# A nanobody against a NUDIX hydrolase

The site on this NUDIX hydrolase from the Terrabacteria group posed a mixed chemical problem. Exposed phenylalanines and a methionine lay among many carboxylates, so a binder had to cover greasy surface without stranding charged groups away from water.

Target sequence: MTVRCIMVFLYKWQNGEPRYLLLKRNPKLGGYWQPVTGFIDEPETNRHAALRELTEETGIEEYERVTDPNHYFFFDMNGTSCSVSVLAVEVTDPPEIEISFEHTECKWLSYEEARQTLYWENNVETLDKLHQQLLAQGKH

Starting nanobody: QVQLVESGGGLVQPGGRLRLSCAASGFTFIPYVMQWYRQSPGTERELVAAIDHFGIGADYGDSVKGRFTISRDNAKTTVYLEMNSLKPEDTATYYCSAERKYTQYWGRGTQVTVSS

In silico complex, binder last:
């Protein structure tokens, strides 16, 4: 069986560089650092699921833009196959992050810090592609 | 209709073992953290064990660590609790629970009695 998942990189511009929000999963749920992630509830779209999960996991309800890095991947974990659709969301002057029970900590990190903090290699690969895309746009 | 149906409870002597099962239906199973709670008369309901979506992480109450093991089978939408080295103080009603963000479902419970 294949479960449909969403991954959301929330970012903001600081001193001309993007900074990314990472969340630390509750130790009893793995304890690793990740971007906002969640499951797609049929029949919702990838975009709807991404924005819903963003609000549920961070409390953020307003954003500047949504970027699709044209990236998705698959993984298997303990007999469960998952497909992951990726979106990026830009915020300006975001409010204090309100983390859910699934996480214990959050941090706004530079690209280099986020790259070294992410636990899963597929998350690092996704961040690398998104970061190159954001730099090519040359904004803020 | 959401259902969580526990089974496998019963009467067992101290030092014995039991395996509880919880069959889930009526909702999408994988997004939920699955849990076992228990409650004895006159006490508050306490967490016994919890297991994440993919079975990577599990947590246990201090009094059951090393004796109980939680597992889940996502293909069968079932969560298990293997209980070994049972003690009289493990006597309780055991409840299956599924939790996601602001949603939590409960089973009706199954009785476990550990007595001579």
């Amino acid at each position: 069986m294949t479960v449909r998942c969403i991954m959301v990189f929330l970012y903001k511009w600081q001193n001309g560089e993007p900074r990314y929000l990472l969340l630390k999963r509750n130790p009893k749920l793995g304890g690793y650092w990740q971007p906002v992630t969640g499951f797609i509830d049929e029949p919702e779209t990838n975009r709807h699921a991404a924005l819903r999960e963003l609000t549920e996991e961070t409390g953020i309800e307003e954003y500047e833009r949504v970027t699709d890095p044209n990236h998705y991947f698959f993984f298997d974990m303990n007999g469960t196959s998952c497909s992951v659709s990726v979106l990026a969301v830009e915020v300006t002057d975001p409010p204090e992050i309100e983390i859910s029970f699934e996480h214990t900590e959050c941090k706004w990190l530079s690209y280099e810090e986020a790259r070294q903090t992410l636990y899963w290699e597929n998350n690092v690969e996704t961040l690398d592609k998104l970061h190159q895309q954001l730099l090519a746009q040359g904004k803020h | 209709q959401v259902q969580l149906v526990e089974s496998g409870g019963g009467l067992v002597q101290p030092g014995g073992r039991l395996r509880l099962s919880c069959a889930a239906s009526g909702f999408t199973f994988i997004p939920y953290v699955m849990q076992w709670y228990r409650q004895s008369p006159g006490t508050e309901r306490e967490l016994v064990a919890a297991i994440d979506h993919f079975g990577i992480g599990a947590d246990y109450g201090d009094s059951v660590k090393g004796r109980f093991t939680i597992s889940r089978d996502n293909a069968k939408t079932t969560v298990y609790l293997e209980m070994n080295s049972l003690k009289p103080e493990d006597t309780a009603t055991y409840y299956c629970s599924a939790e996601r963000k602001y949603t939590q479902y409960w089973g009706r419970g199954t009785q476990v009695t550990v007595s001579s």

Numbering is sequential along each chain and follows no antibody scheme. All structures and outcomes here are computed predictions, untested at the bench. Each variant was made from the parent, meaning the best design so far.

Initially, the binder's CDR1 and CDR2 loops gathered around target Phe39 and Met77, while CDR3 faced target Phe101 and an acidic patch.

## Ile56Met

Ile56Met, in CDR2, left predicted binding about the same and was not kept. Methionine lay against target Met77 as isoleucine had, suggesting that either hydrophobic side chain could serve.

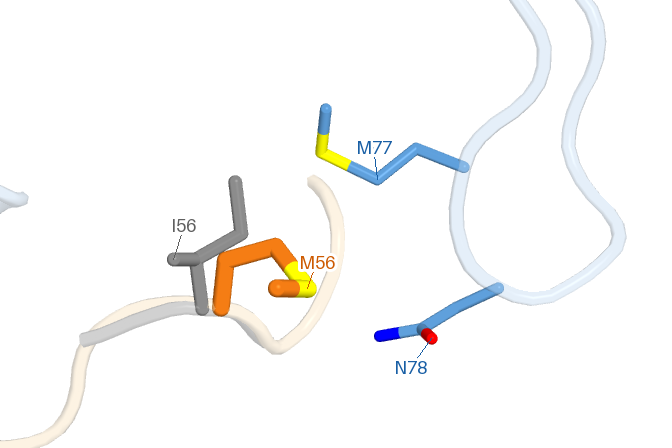
Ile56Met beside target Met77 and Asn78, with the old side chain gray, the new one orange and target residues blue. Each close-up shows one of several predicted models, with close polar atoms joined by dashes; the text counts only contacts that most of the models share.

## Phe54Leu/Ile56Leu

With Phe54Leu/Ile56Leu in CDR2, the modelled interaction got weaker. The parent's Phe54 had rested against target Phe39, Met77, Thr80 and Cys82, and its Ile56 against Met77. The variant could not be placed reliably. Leucine may cover that patch less well than a ring, though either change could have been responsible.

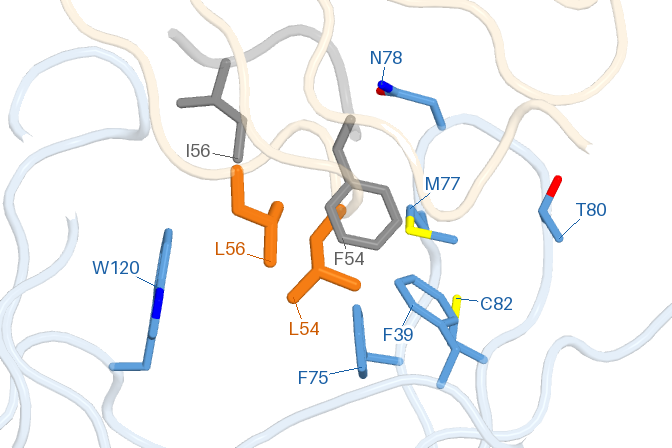
Phe54Leu/Ile56Leu among target residues including Phe39, Met77, Thr80 and Cys82.

## Val33Ala/Gly55Glu

Val33Ala/Gly55Glu was predicted to diminish binding. Val33 in CDR1 had touched target Leu29, while Gly55 in CDR2 only grazed target Asn78. No dependable pose emerged, but alanine might have given up packing, or glutamate might have strained a loop suited to glycine.

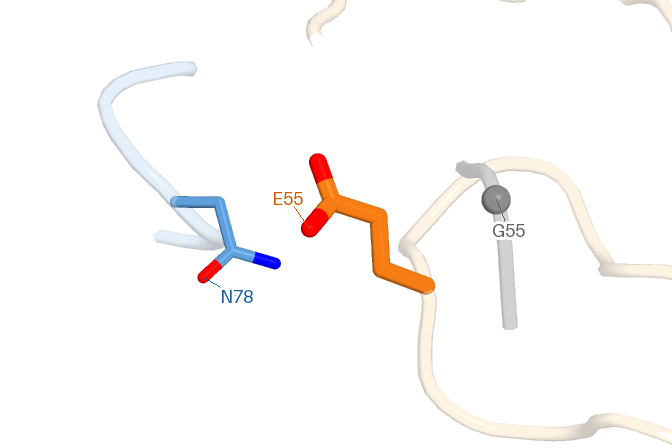
Gly55Glu next to target Asn78.

## Asp59Val/Arg100Met

Predicted binding fell with Asp59Val/Arg100Met. In the parent, Asp59 of CDR2 met target Lys28, and Arg100 of CDR3 formed a salt bridge with target Asp41, despite the like charge of target Arg52 nearby. Neutral replacements presumably sacrificed charge complementarity, although the variant's placement was uncertain.

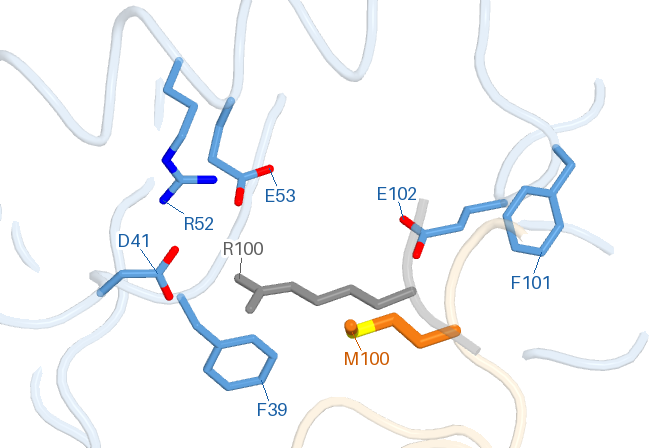
Arg100Met with target residues including Asp41, Arg52 and Glu53.

## Glu99Lys

The CDR3 charge reversal Glu99Lys made little difference to the modelled interaction, and the parent stayed. Both side chains leaned on target Phe101. Elsewhere, gains and losses seemed to cancel: for example, binder His53 gained a hydrogen bond to target Glu102 and binder Asp59 a salt bridge to target Lys28, while binder Lys101 lost its bridges to target Glu57 and Glu102.

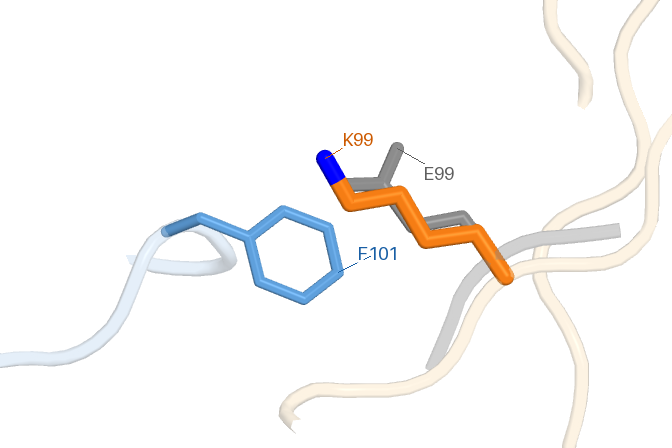
Glu99Lys beside target Phe101.

## Glu99Lys/Lys101Pro

Glu99Lys/Lys101Pro strengthened the modelled interaction and became the parent. Binder Lys101 had formed salt bridges with target Glu53, Glu57 and Glu102; proline instead nestled against target Glu56, Ser100 and Phe101. Binder Lys99 stayed on that phenylalanine, now joined by binder Val33.

Since Glu99Lys alone had been neutral, proline probably made the difference, perhaps with help from that lysine. Its compact ring restricts the backbone and may have set CDR3 in a shape worth more than the lost ion pairs.

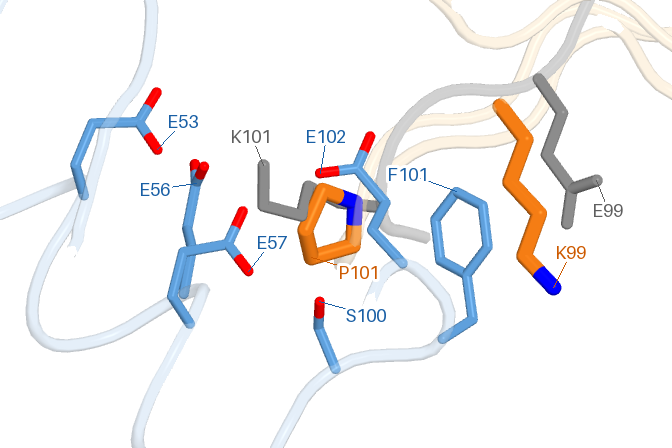
Glu99Lys/Lys101Pro facing target Glu53, Glu56, Glu57, Ser100, Phe101 and Glu102.

## Asp59Gln/Arg100Glu

Asp59Gln/Arg100Glu was predicted to diminish binding sharply. Binder Asp59 had been paired with target Lys28, and binder Arg100 with target Asp41 and Glu53. The variant had no trustworthy pose. Glutamine cannot form a salt bridge, and glutamate would plausibly be repelled by arginine's former partners.

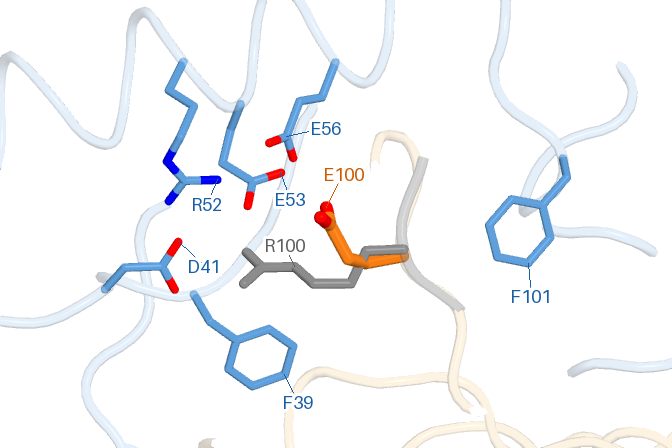
Arg100Glu, with the variant overlaid on the parent's pose, near target Asp41, Arg52, Glu53 and Glu56.

## Val33Phe/Asp59Glu

Predicted binding held steady with Val33Phe/Asp59Glu, which was not carried forward. The larger CDR1 side chain kept valine's contacts with target Phe101 and Glu102 and also reached Leu29. Binder Glu59 still touched target Lys28 but made no salt bridge, and binder His53 lost its hydrogen bond. Extra packing may have offset those polar losses.

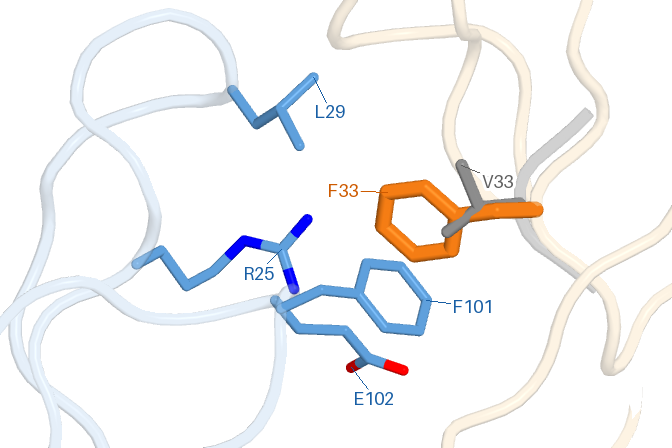
Val33Phe among target Arg25, Leu29, Phe101 and Glu102.

## Lys99Leu

The modelled interaction got weaker with Lys99Leu in CDR3. Leucine met target Phe101 just as lysine had, so the contacts did not explain the result. Given that glutamate and lysine had performed alike, this position may prefer a flexible chain with a charged tip of either sign.

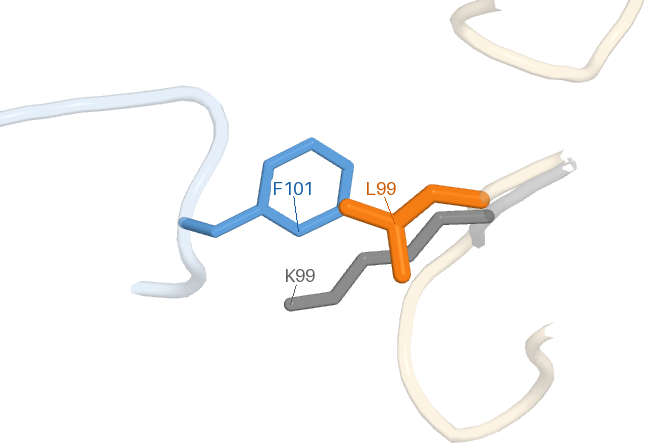
Lys99Leu next to target Phe101.

## Pro101Met

Pro101Met caused a large drop in predicted binding. The CDR3 proline had fitted against target Glu56, Ser100 and Phe101, and with methionine no convincing arrangement was found. This single change suggested that proline offered shape or rigidity that hydrophobicity alone could not replace.

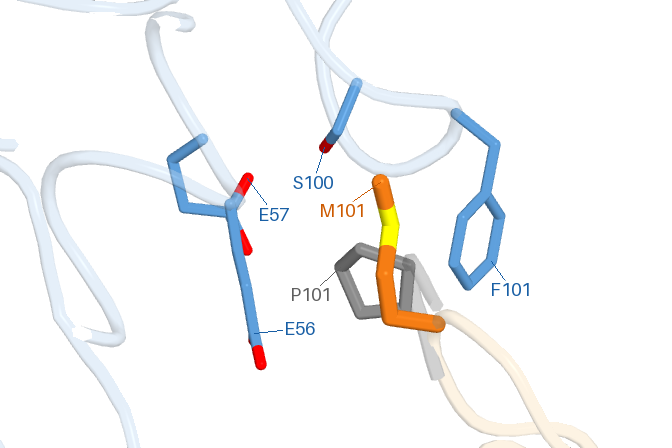
Pro101Met beside target Glu56, Glu57, Ser100 and Phe101.

## Asp59Trp/Pro101Tyr

Asp59Trp/Pro101Tyr weakened the modelled interaction. Tryptophan lay against target Lys28 without aspartate's salt bridge. Tyrosine hydrogen-bonded to target Glu53 and Glu56 but gave up proline's contacts with target Ser100 and Phe101, and binder His53 lost its bond to target Glu102. The new contacts apparently did not repay these losses.

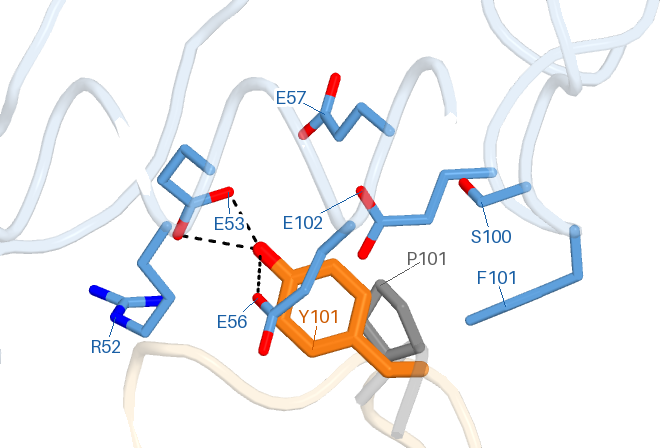
Pro101Tyr with target residues including Glu53, Glu56, Ser100 and Phe101.

## Pro31Gly

Pro31Gly, in CDR1, was predicted to boost binding and was carried forward. Proline had rested on target Phe39, which glycine hardly reached. However, binder Thr28 gained a hydrogen bond to target Asp41, binder Ile30 met target Thr80, and binder Asp52 met target Leu29. A freer backbone may have let the loops settle better, even though binder Arg100 lost its bridge to target Glu53.

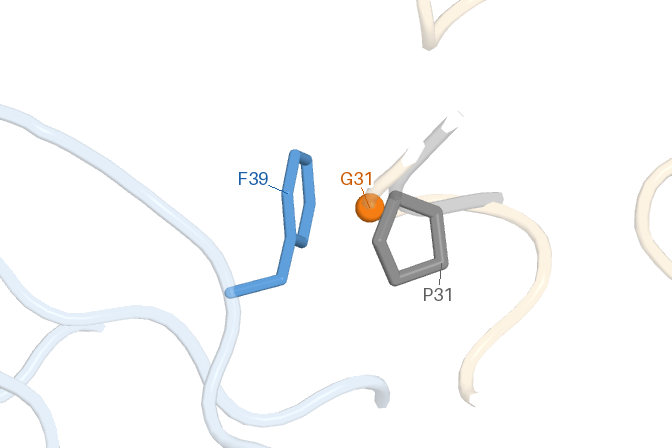
Pro31Gly beside target Phe39.

## Asp52Leu/Asp59Glu

With Asp52Leu/Asp59Glu in CDR2, the modelled interaction became much weaker. Binder Asp52 had touched target Leu29, and binder Asp59 had paired with target Lys28; the new contacts could not be assigned reliably. Asp59Glu had been tolerated alongside Val33Phe, which cast suspicion on the leucine without isolating it.

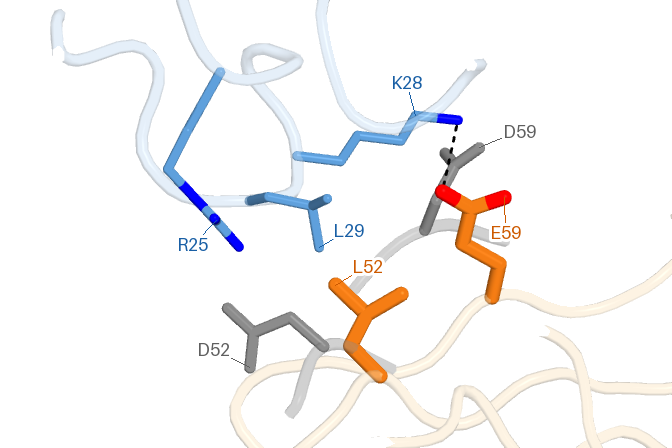
Asp52Leu/Asp59Glu near target Arg25, Lys28 and Leu29.

## Val33Pro/Arg100Lys

Predicted binding fell steeply with Val33Pro/Arg100Lys. The parent's Val33 had contacted target Phe101, and its Arg100 had bridged target Asp41 and Glu56. The variant's pose was unresolved. Proline may have distorted the end of CDR1, or lysine, despite keeping the charge, may have lacked arginine's broad hydrogen-bonding reach.

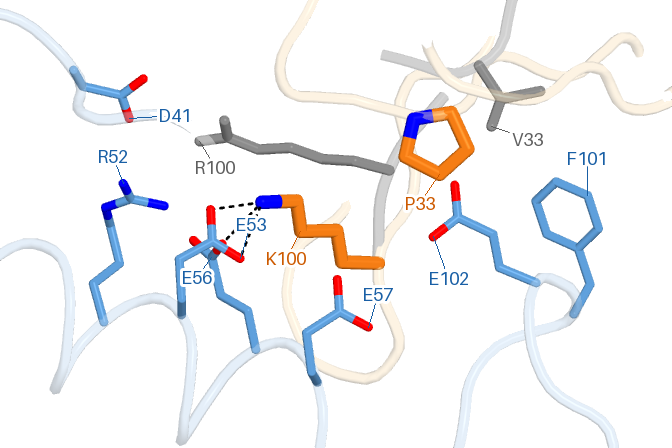
Val33Pro/Arg100Lys with target residues including Asp41, Glu56 and Phe101.

## Gly57Tyr/Tyr102Arg

Gly57Tyr/Tyr102Arg made the modelled interaction stronger and became the parent. In CDR2, glycine had only brushed the target's loop, whereas tyrosine covered its Leu29 and Gly30. In CDR3, arginine stayed against target Thr55 but lost the old tyrosine's hydrogen bond to that backbone and its contact with target Glu56. The added aromatic packing, a positive charge near acidic surface, or both could explain the gain.

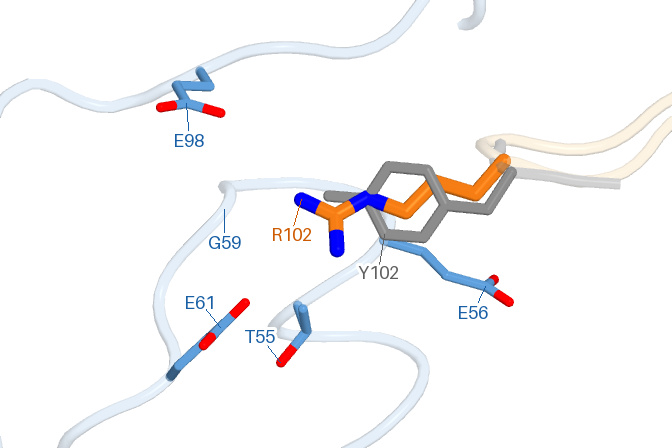
Tyr102Arg near target Thr55, Glu56, Gly59, Glu61 and Glu98.

## Thr28Gln/Ile56Asp

Thr28Gln/Ile56Asp was predicted to diminish binding greatly. In CDR1, glutamine traded threonine's hydrogen bond to target Asp41 for one to the backbone of target Ile40. In CDR2, aspartate remained against target Met77 but lost Asn78. Pressing a carboxylate onto methionine was probably costly, though the changes were not separated.

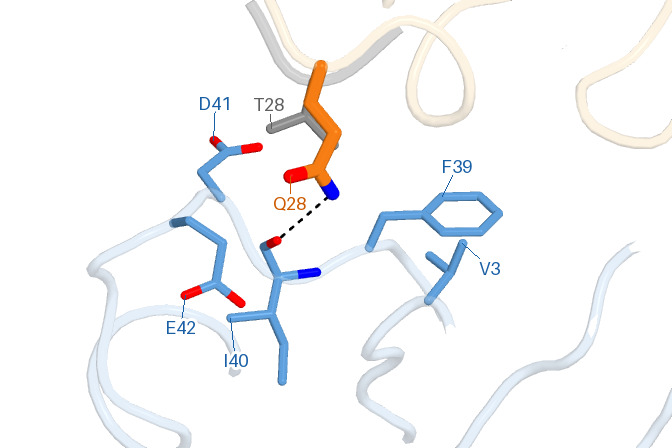
Thr28Gln with target Val3, Phe39, Ile40, Asp41 and Glu42.

## Phe54Ile/Tyr57Arg

The modelled interaction got far weaker with Phe54Ile/Tyr57Arg. These changes removed the CDR2 rings that had covered the target's Phe39 and Met77 patch and its Leu29 and Gly30 loop. No credible pose remained, consistent with a preference for broad aromatic surface at one or both positions.

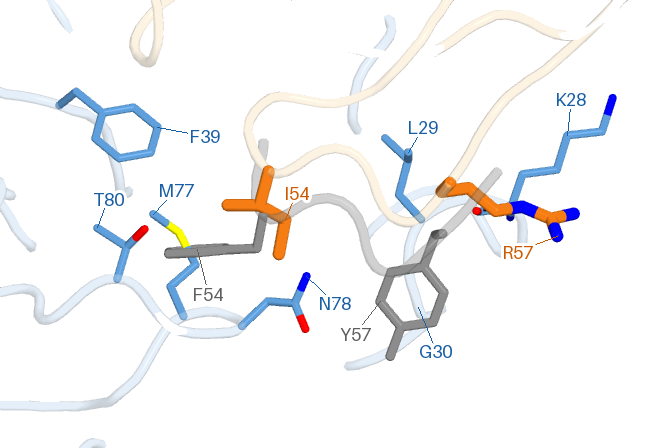
Phe54Ile/Tyr57Arg among target residues including Leu29, Gly30, Phe39 and Met77.

## Thr28Ile/Ile56Leu

Thr28Ile/Ile56Leu lowered predicted binding. Leucine preserved the CDR2 contacts with target Met77 and Asn78, but isoleucine in CDR1 merely skimmed target Asp41 and its neighbours. Losing threonine's hydrogen bond was a plausible cause, although a poorer fit by leucine could not be excluded.

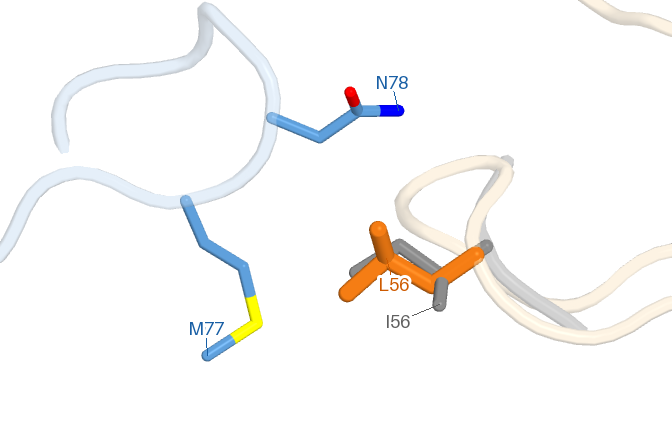
Ile56Leu beside target Met77 and Asn78.

## Pro31Gly/Gly57Tyr/Glu99Lys/Lys101Pro/Tyr102Arg

The best design carried Pro31Gly/Gly57Tyr/Glu99Lys/Lys101Pro/Tyr102Arg. Its predicted binding was far stronger than that of the starting nanobody, and its interface was modelled with confidence.

Final sequence: QVQLVESGGGLVQPGGRLRLSCAASGFTFIGYVMQWYRQSPGTERELVAAIDHFGIYADYGDSVKGRFTISRDNAKTTVYLEMNSLKPEDTATYYCSAKRPRTQYWGRGTQVTVSS

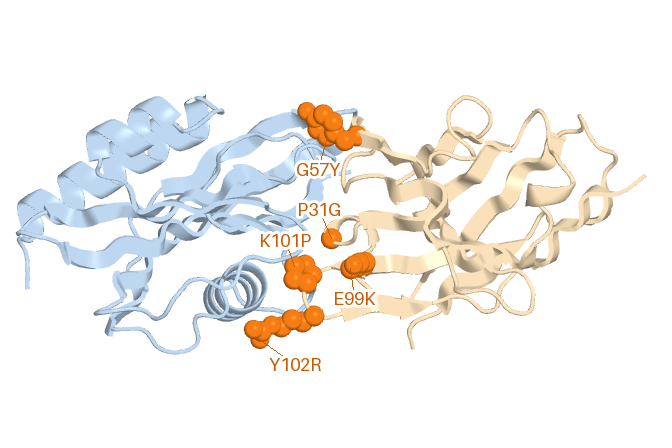
The final complex, with the target pale blue, the binder pale orange and side chains that differ from the start as orange spheres.

## What this target wants

In CDR2, the predictions favor an aromatic residue at binder position 54 over target Phe39, Phe75 and Met77, with a hydrophobic side chain at binder position 56. Binder Tyr57 covering target Leu29, binder Asp59 pairing with target Lys28 and binder His53 bonding to target Glu102 complete that face.

In CDR1, they favor a flexible Gly31, with Thr28 offering a hydroxyl to target Asp41. In CDR3, they favor a charged residue at 99, Arg100 bridging target Asp41 and Glu56, and a compact Pro101 against target Phe101. Binder Arg102 is supported only together with Tyr57.

The predictions argue most directly against leucine at binder position 99 and methionine at 101. Paired changes also caution against acids at binder positions 56 and 100, aliphatic replacements for Phe54, and leucine in place of Asp52. Even on this acidic surface, loop shape and close packing appear to matter as much as salt bridges.